# Editing a minibinder against an Aviadenovirus immunoglobulin-like protein

The starting design is a 75-residue minibinder with two helices joined by a loop. Its target is an immunoglobulin subtype domain-containing protein from Aviadenovirus.

Target sequence: MESTTVSSILLLSFFVSSIESYTLLHNFTALTGSVLTLPYKGHDRPFKFEWRLRDQTKVAISDPSTGVTYPLGPLEGRVHLNGSALIVTPLRLSDAGTYTILSEDSTGTEIGYSYYVEVRGTERSLLFLHDIPFPLFSYR

Starting binder: MEEELTREERRFVVAFFDALDKGFKERVEELEEIAKKAGLKLDKRALYKLYAGARDAIEDELVEELREARRRARQ

Here is the predicted structure of the unmutated complex.
Amino acid sequence: MESTTVSSILLLSFFVSSIESYTLLHNFTALTGSVLTLPYKGHDRPFKFEWRLRDQTKVAISDPSTGVTYPLGPLEGRVHLNGSALIVTPLRLSDAGTYTILSEDSTGTEIGYSYYVEVRGTERSLLFLHDIPFPLFSYR
Amino acid sequence: MEEELTREERRFVVAFFDALDKGFKERVEELEEIAKKAGLKLDKRALYKLYAGARDAIEDELVEELREARRRARQ
Repeated sequence: MESTTVSSILLLSFFVSSIESYTLLHNFTALTGSVLTLPYKGHDRPFKFEWRLRDQTKVAISDPSTGVTYPLGPLEGRVHLNGSALIVTPLRLSDAGTYTILSEDSTGTEIGYSYYVEVRGTERSLLFLHDIPFPLFSYR
Repeated sequence: MEEELTREERRFVVAFFDALDKGFKERVEELEEIAKKAGLKLDKRALYKLYAGARDAIEDELVEELREARRRARQ
């Protein structure tokens, strides 16, 4: 009985069906200190979506199981969702690069769209250092 | 007077922080393991907030160092 051969074909078909493609949409130029707003693009009725940086770091996730969450990353304290749009403020030179919105519908089909962001300007941070949050540790 | 950075200087700033952010993430993961062995729970979000403040200061300084380097090259 060669049921393992059939199972291998089904597993390969599953892996192939999960491949998605991305579309580059827009180039943005924005100023330091400003509010960057990246509009949502994707399925009309997404089951879930997420925003990622060029290194695939997730920065904002909307998932029905957890709601809206913001993974740890370089945008800490400066990123949030307004509806489905990504908001980054205040914008810094180091925020330049590619931002990708990935959306998934109820069938599991994933669509991706990317923006390339350039940041220019001379505005400095108004705060030299942020307050240290306490405590950094707790005993288990 | 504050000069804008050139395109290549801005690309260097981006690359600099790509490297720094990756290093910080790796060190936080290492510290989390050390804390677990010591019976401590590391508040990673608090540590990232601390990093965000330091990161702002470092970016401002890096930008000024790039401006100064270009001024010196014009002398």

The binder's first helix touches target Arg54, Ser94 and Arg120. Its second helix runs past target Leu72, Gly73 and Glu76 and on to Arg92 and Ser94, while the connecting loop lies along the target's C-terminal tail.

All structures here are predictions, and the outcomes are calculated from their interfaces, with nothing measured. Each candidate is built on and compared with the best design so far, called the current lead.

## D43L

D43L leaves the predicted ranking about where it was. Asp43, in the binder's loop, rests on target Leu136 and shares a backbone hydrogen bond with it. Leucine keeps both contacts and adds Pro135 and Phe137, while binder Val14 reaches target Arg54. A nonpolar side chain suits this greasy stretch of tail, but the extra packing brings no clear gain, and the edit is dropped.

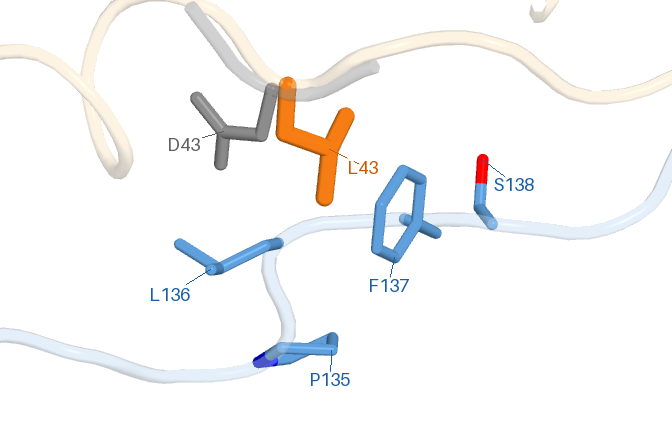
D43L beside target Pro135, Leu136, Phe137 and Ser138, with the old side chain in gray, the new one in orange and target residues in blue. These views use one predicted model apiece and draw its polar contacts as dashes; some don't hold up in repeat predictions, and the text doesn't count them.

## R55E

R55E is predicted to bind far worse. On the second helix, binder Arg55 hydrogen-bonds to target Ser94 and sits close to the like-charged Arg78. Reversing the charge might seem to relieve repulsion, yet the glutamate variant finds no reliable placement on the target. Arginine's reach and hydrogen bond may matter more than that repulsion, so Arg55 stays.

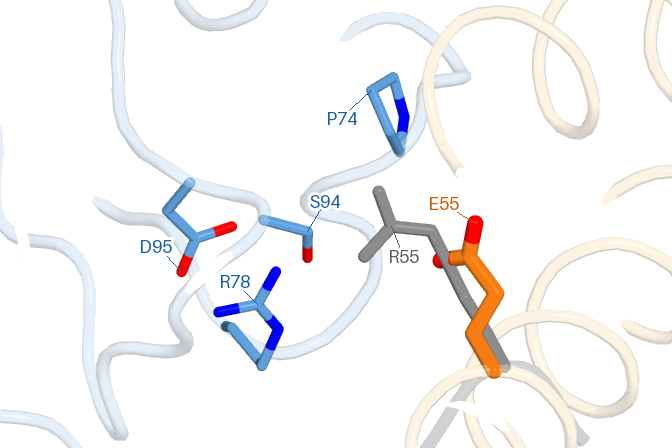
R55E laid onto the earlier pose, near target Pro74, Arg78, Ser94 and Asp95.

## F17M

With F17M, the prediction is essentially level. Flexible methionine leans on target Ser94 from the first helix, just as the phenylalanine ring does. Binder Glu2 and Glu59 gain salt bridges to target Arg124 and Arg92, and Asp56 gains a backbone hydrogen bond, but Val13 and Leu50 lose their packing. These shifts may cancel out, and the starting design remains the current lead.

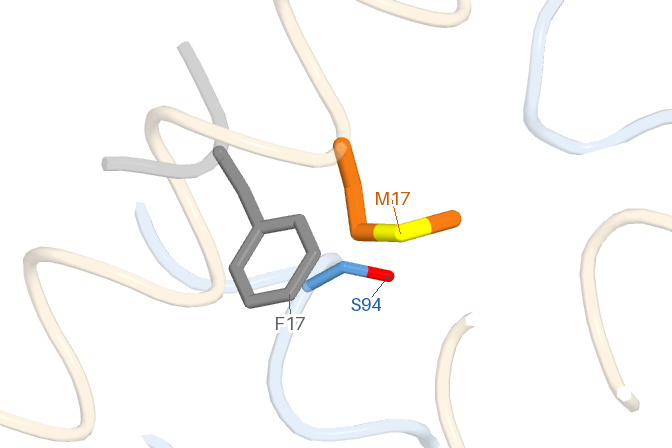
F17M next to target Ser94.

## G53E

G53E comes out behind in the prediction. Gly53, on the binder's second helix, only grazes target Leu129, and glutamate makes no lasting contact in its place. A charged side chain may be awkward beside this nonpolar part of the tail, though the contacts reveal little. Glycine is retained.

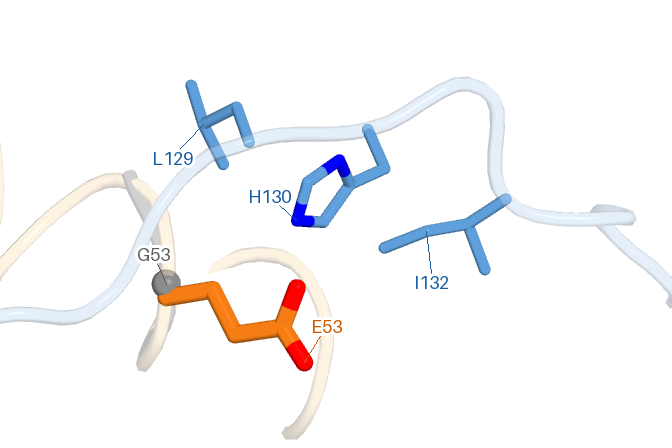
G53E near target Leu129, His130 and Ile132.

## G39I

G39I is computed to be strongly unfavorable. Gly39, in the binder's loop, forms a backbone hydrogen bond with target Arg140, whereas the isoleucine variant cannot be placed with confidence. Glycine allows backbone angles that branched isoleucine resists, so the edit may distort the turn after the first helix. It is discarded.

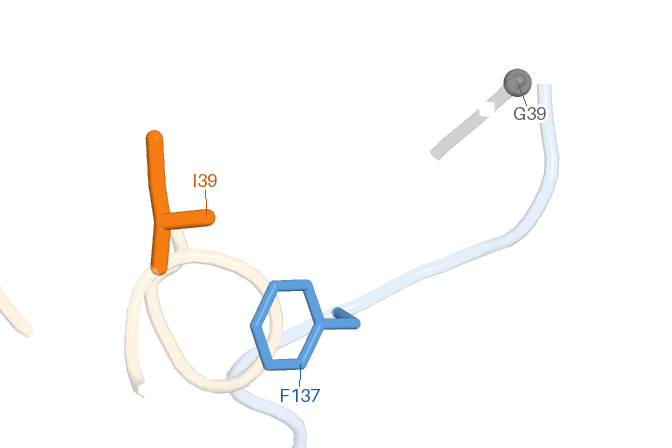
G39I laid onto the earlier pose, beside target Phe137.

## D21G/Y48F

The pair D21G/Y48F ranks far worse than the current lead. Binder Asp21 lightly brushes target Pro74, and Tyr48 lies against target Leu72, Gly73 and Glu76. After the edits, the model offers no dependable binding arrangement. Glycine could loosen the first helix, and phenylalanine removes a hydroxyl near an acidic residue, but the two effects cannot be separated. Neither edit is kept.

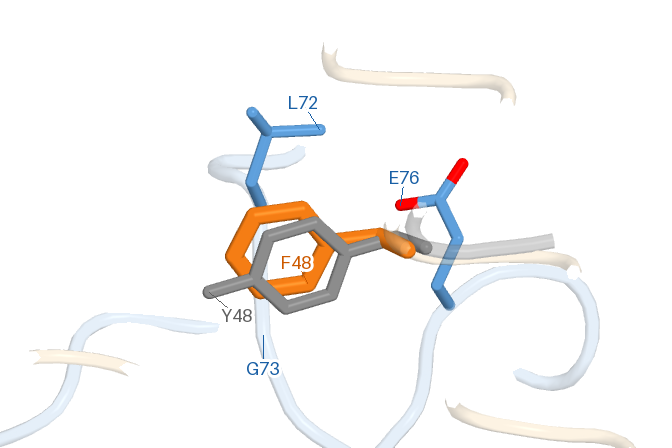
Y48F with target Leu72, Gly73 and Glu76.

## F17M/Y48W

F17M/Y48W is predicted to bind better. Binder Met17 still meets target Ser94, while Trp48 keeps tyrosine's contacts with target Leu72, Gly73 and Glu76 and extends to Pro74. Binder Lys49 now packs against target Glu76 and Glu59 against Ser94, although Val13 and Gly39 each lose a contact.

Since F17M alone made little difference, tryptophan is the likely source of the gain. Its broad ring plausibly covers more of the target's leucine-glycine-proline surface. Both edits enter the current lead.

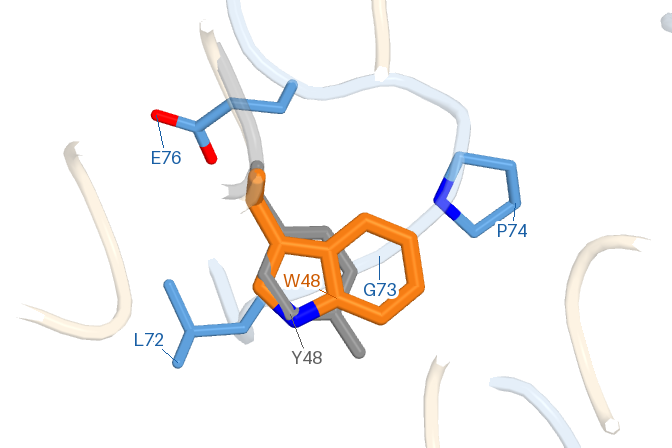
Y48W against target Leu72, Gly73, Pro74 and Glu76.

## L40R

L40R comes out ahead in the prediction. Leu40, in the binder's loop, nestles against target Phe137 and Tyr139, whereas arginine has no stable partner. The binder shifts position, and its Arg10 picks up target Leu93.

Losing hydrophobic contacts would normally be a cost. One reading is that releasing the tail lets the helices settle better elsewhere, though the contacts do not establish this. Arg40 is carried forward.

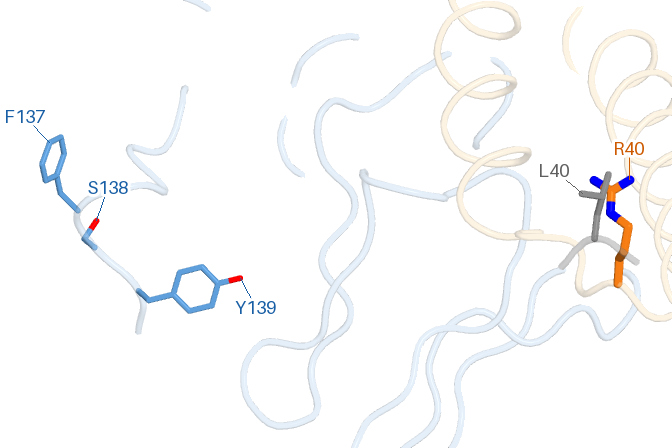
L40R with target Phe137, Ser138 and Tyr139.

## D18L/R45K

D18L/R45K is computed to be unfavorable. Leucine removes the salt bridge from binder Asp18 to target Arg54, along with a close approach to the like-charged target Asp55. On the second helix, Lys45 preserves arginine's salt bridge to target Glu76 and its contact with Leu72, but loses the packing on Glu76 and the hydrogen bond to Tyr70's backbone.

Binder Lys44 and Lys49 also lose contacts. Lysine evidently supplies the charge without all of arginine's interactions, but either edit could explain the drop, and both are left out.

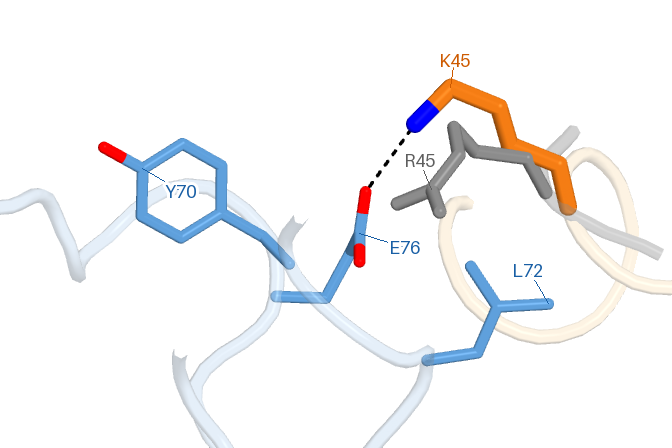
R45K near target Tyr70, Leu72 and Glu76.

## K49R

K49R ranks about the same as the current lead. Lys49, on the binder's second helix, already touches target Glu76, and arginine adds a salt bridge to it. Binder Arg45 pairs with that same glutamate, so a second partner may have little to offer. Lysine stays.

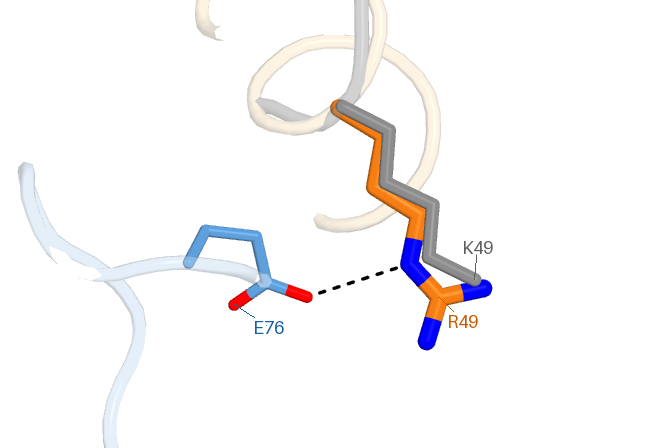
K49R beside target Glu76.

## R10Q/M17A

Predicted binding is much worse with R10Q/M17A. Binder Arg10 lies along target Leu93 and Arg120, despite sharing the latter's charge. Glutamine trades this packing for a hydrogen bond to the backbone of target Val119, and Ala17 hardly reaches the Ser94 that methionine covered.

The pose moves, bringing binder Arg55 near another positive charge, target Arg54. Shortening two side chains probably costs the first helix support, though their shares are unknown. The pair is set aside.

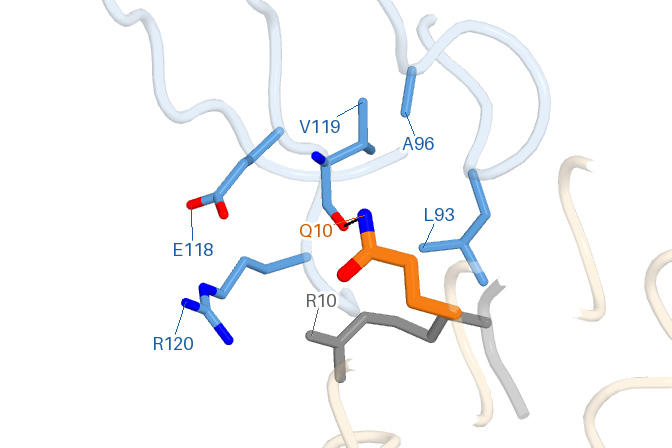
R10Q among target Leu93, Ala96, Glu118, Val119 and Arg120.

## V28L/A52G

The prediction is about even for V28L/A52G. Neither valine nor leucine at position 28 of the first helix holds a target contact. On the second helix, glycine removes Ala52's faint touch on target Glu76. The pose shifts, but little interface is at stake, and the current lead stands.

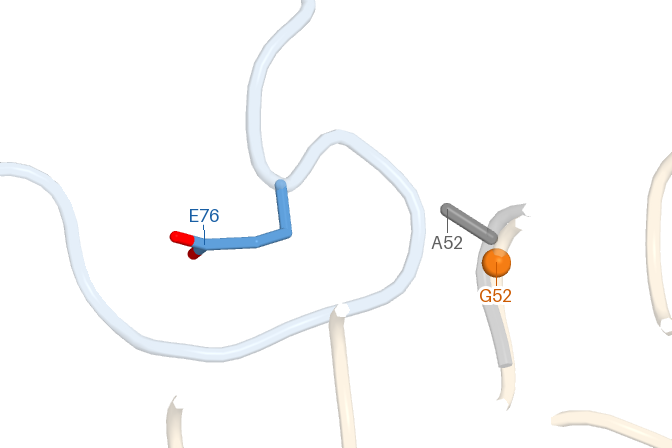
A52G near target Glu76.

## V63A

V63A is computed to be roughly neutral. Val63, on the binder's second helix, just skims target Leu93, and the smaller alanine falls short of it. The binder repositions, and its Arg10 also loses Leu93. That packing appears dispensable in this candidate, but the edit offers no advantage and is not adopted.

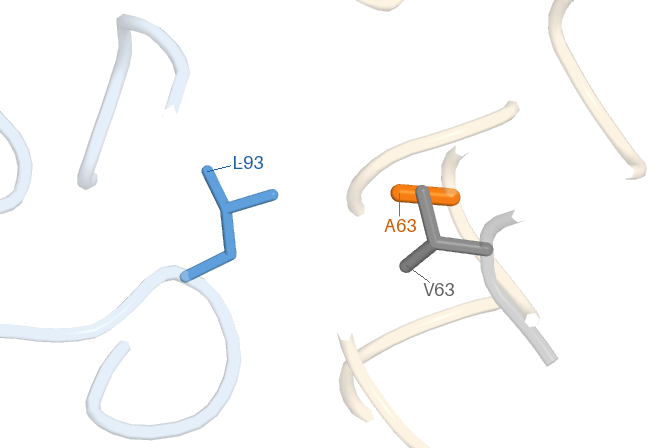
V63A near target Leu93.

## R10Y/K22Q

R10Y/K22Q ranks worse. Binder Tyr10 retains the packing on target Leu93 and Arg120, removes the like-charge pairing and hydrogen-bonds to the backbone of target Gly121. Further along the first helix, Gln22 gives up lysine's marginal contact with target Asp55, and the pose shifts. These contacts do not readily explain the decline or assign it to one edit. The current lead is unchanged.

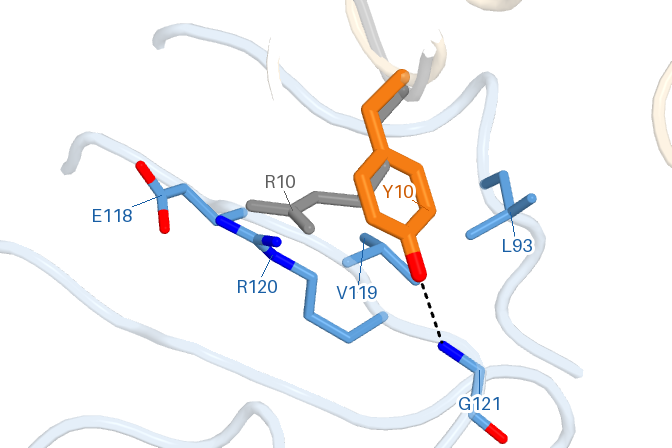
R10Y with target Leu93, Glu118, Val119, Arg120 and Gly121.

## E29D/I34E

E29D/I34E is computed to be favorable. Both positions lie on the binder's first helix, and neither has a steady target contact before or after. E29D shortens an acidic side chain, while I34E replaces a nonpolar one with a negative charge. This might affect helix packing or attraction to an arginine-rich site, but no contact accounts for the gain. The two join the current lead together.

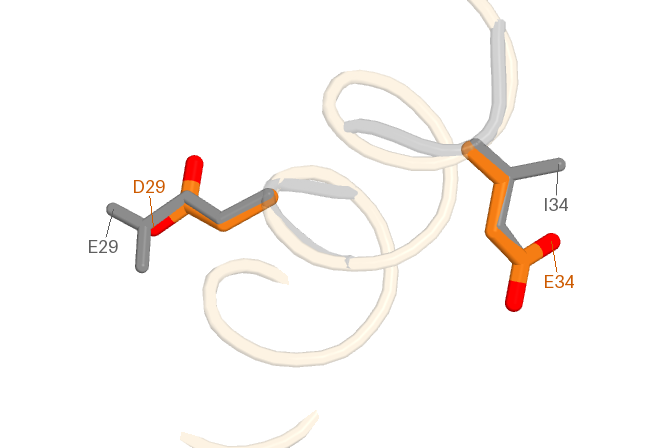
E29D/I34E with the old binder laid onto the new pose and no target residue close enough to draw.

## R10N/E59A

R10N/E59A falls far behind in the prediction. Binder Arg10 rests on target Leu93 and Arg120. Glu59, on the second helix, forms a salt bridge with target Arg92 and hydrogen-bonds to the Ser94 side chain and the backbones of Leu93 and Ser94.

The edited binder has no convincing pose. Alanine cannot reproduce glutamate's polar network, which makes it a likely cause, but the shorter Asn10 could contribute too. Both edits are dropped.

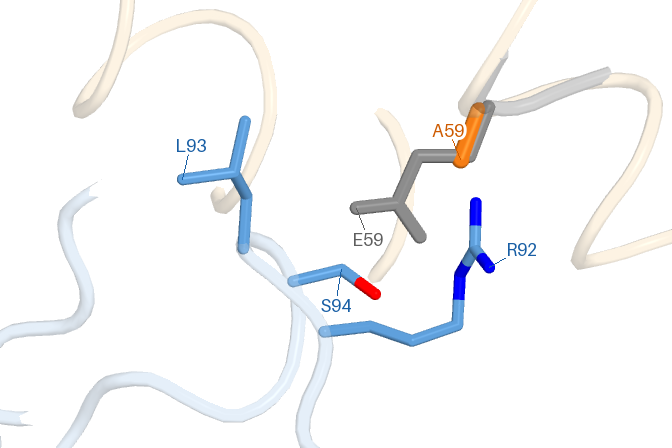
E59A laid onto the earlier pose, with target Arg92, Leu93 and Ser94.

## R7K/E65N

R7K/E65N makes little difference to predicted binding. On the binder's first helix, lysine turns Arg7's glancing contact with target Glu118 into a salt bridge. Position 65, on the second helix, stays clear of the target with either side chain. The pose shifts, and the new charge pair may be too exposed to add much. Neither edit is carried forward.

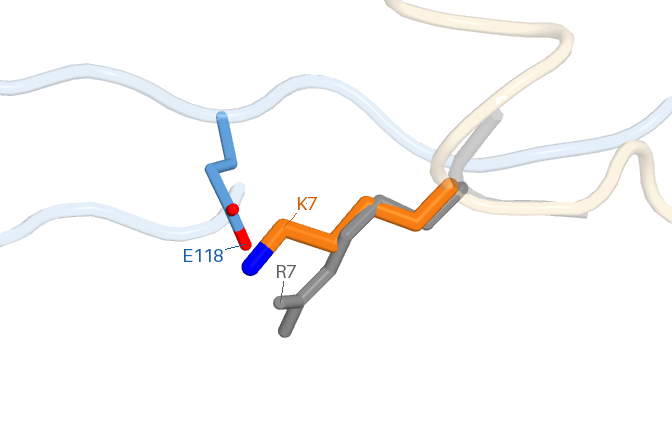
R7K beside target Glu118.

## W48Y

W48Y is predicted to bind far worse. Binder Trp48 spans target Leu72, Gly73 and Pro74, and restoring tyrosine leaves the complex without a trustworthy pose. Tyrosine was tolerated in the starting design, so the binder may depend more on the larger ring now that its loop has released the tail. Tryptophan stays.

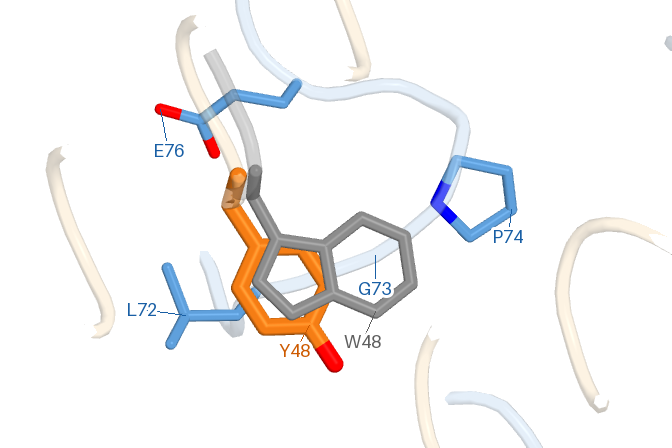
W48Y laid onto the earlier pose, with target Leu72, Gly73, Pro74 and Glu76.

## The resulting design

The best design overall carries F17M/E29D/I34E/L40R/Y48W. It ranks far better than the start and has a confidently predicted interface, which no longer includes the loop's contacts with the target's tail.

Final binder: MEEELTREERRFVVAFMDALDKGFKERVDELEEEAKKAGRKLDKRALWKLYAGARDAIEDELVEELREARRRARQ

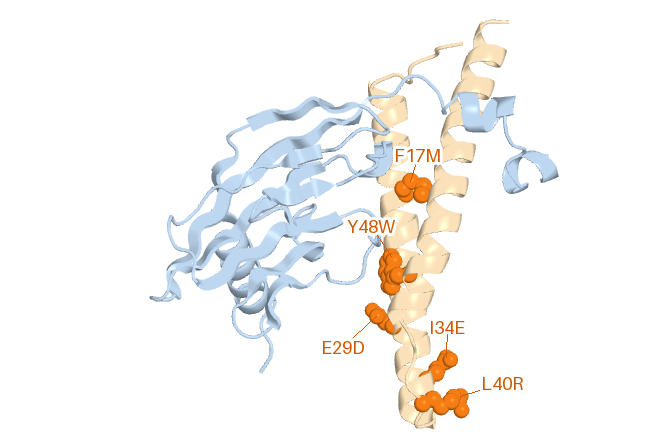
The whole final complex, with the target in pale blue, the binder in pale orange and side chains that differ from the start as orange spheres.

## What this target wants from a binder

The predictions favor a broad aromatic side chain at binder position 48, with tryptophan covering target Leu72, Gly73 and Pro74. Beside it, binder Arg45 engages target Glu76 and Tyr70's backbone, flanked by Lys44 and Lys49.

Around target Arg92 and Ser94, the favored design uses polar chemistry. Binder Asp56, Glu59 and Asp60 supply negative charges for Arg92, while Arg55 and Glu59 hydrogen-bond to Ser94. On the first helix, it keeps methionine at 17, a long arginine at 10 against target Leu93 and Arg120, and an acid at 18 for target Arg54. Evidence for the Arg10, Asp18, Arg45 and Glu59 side chains comes only from paired edits.

Away from these contacts, the predictions favor Arg40 and the Asp29/Glu34 pair, for reasons that remain uncertain. They argue against isoleucine at 39, glutamate at 53 or 55, and shrinking Trp48. Extra tail packing and added salt bridges bring no clear predicted benefit, and a nearby like charge is not reason enough to replace an arginine.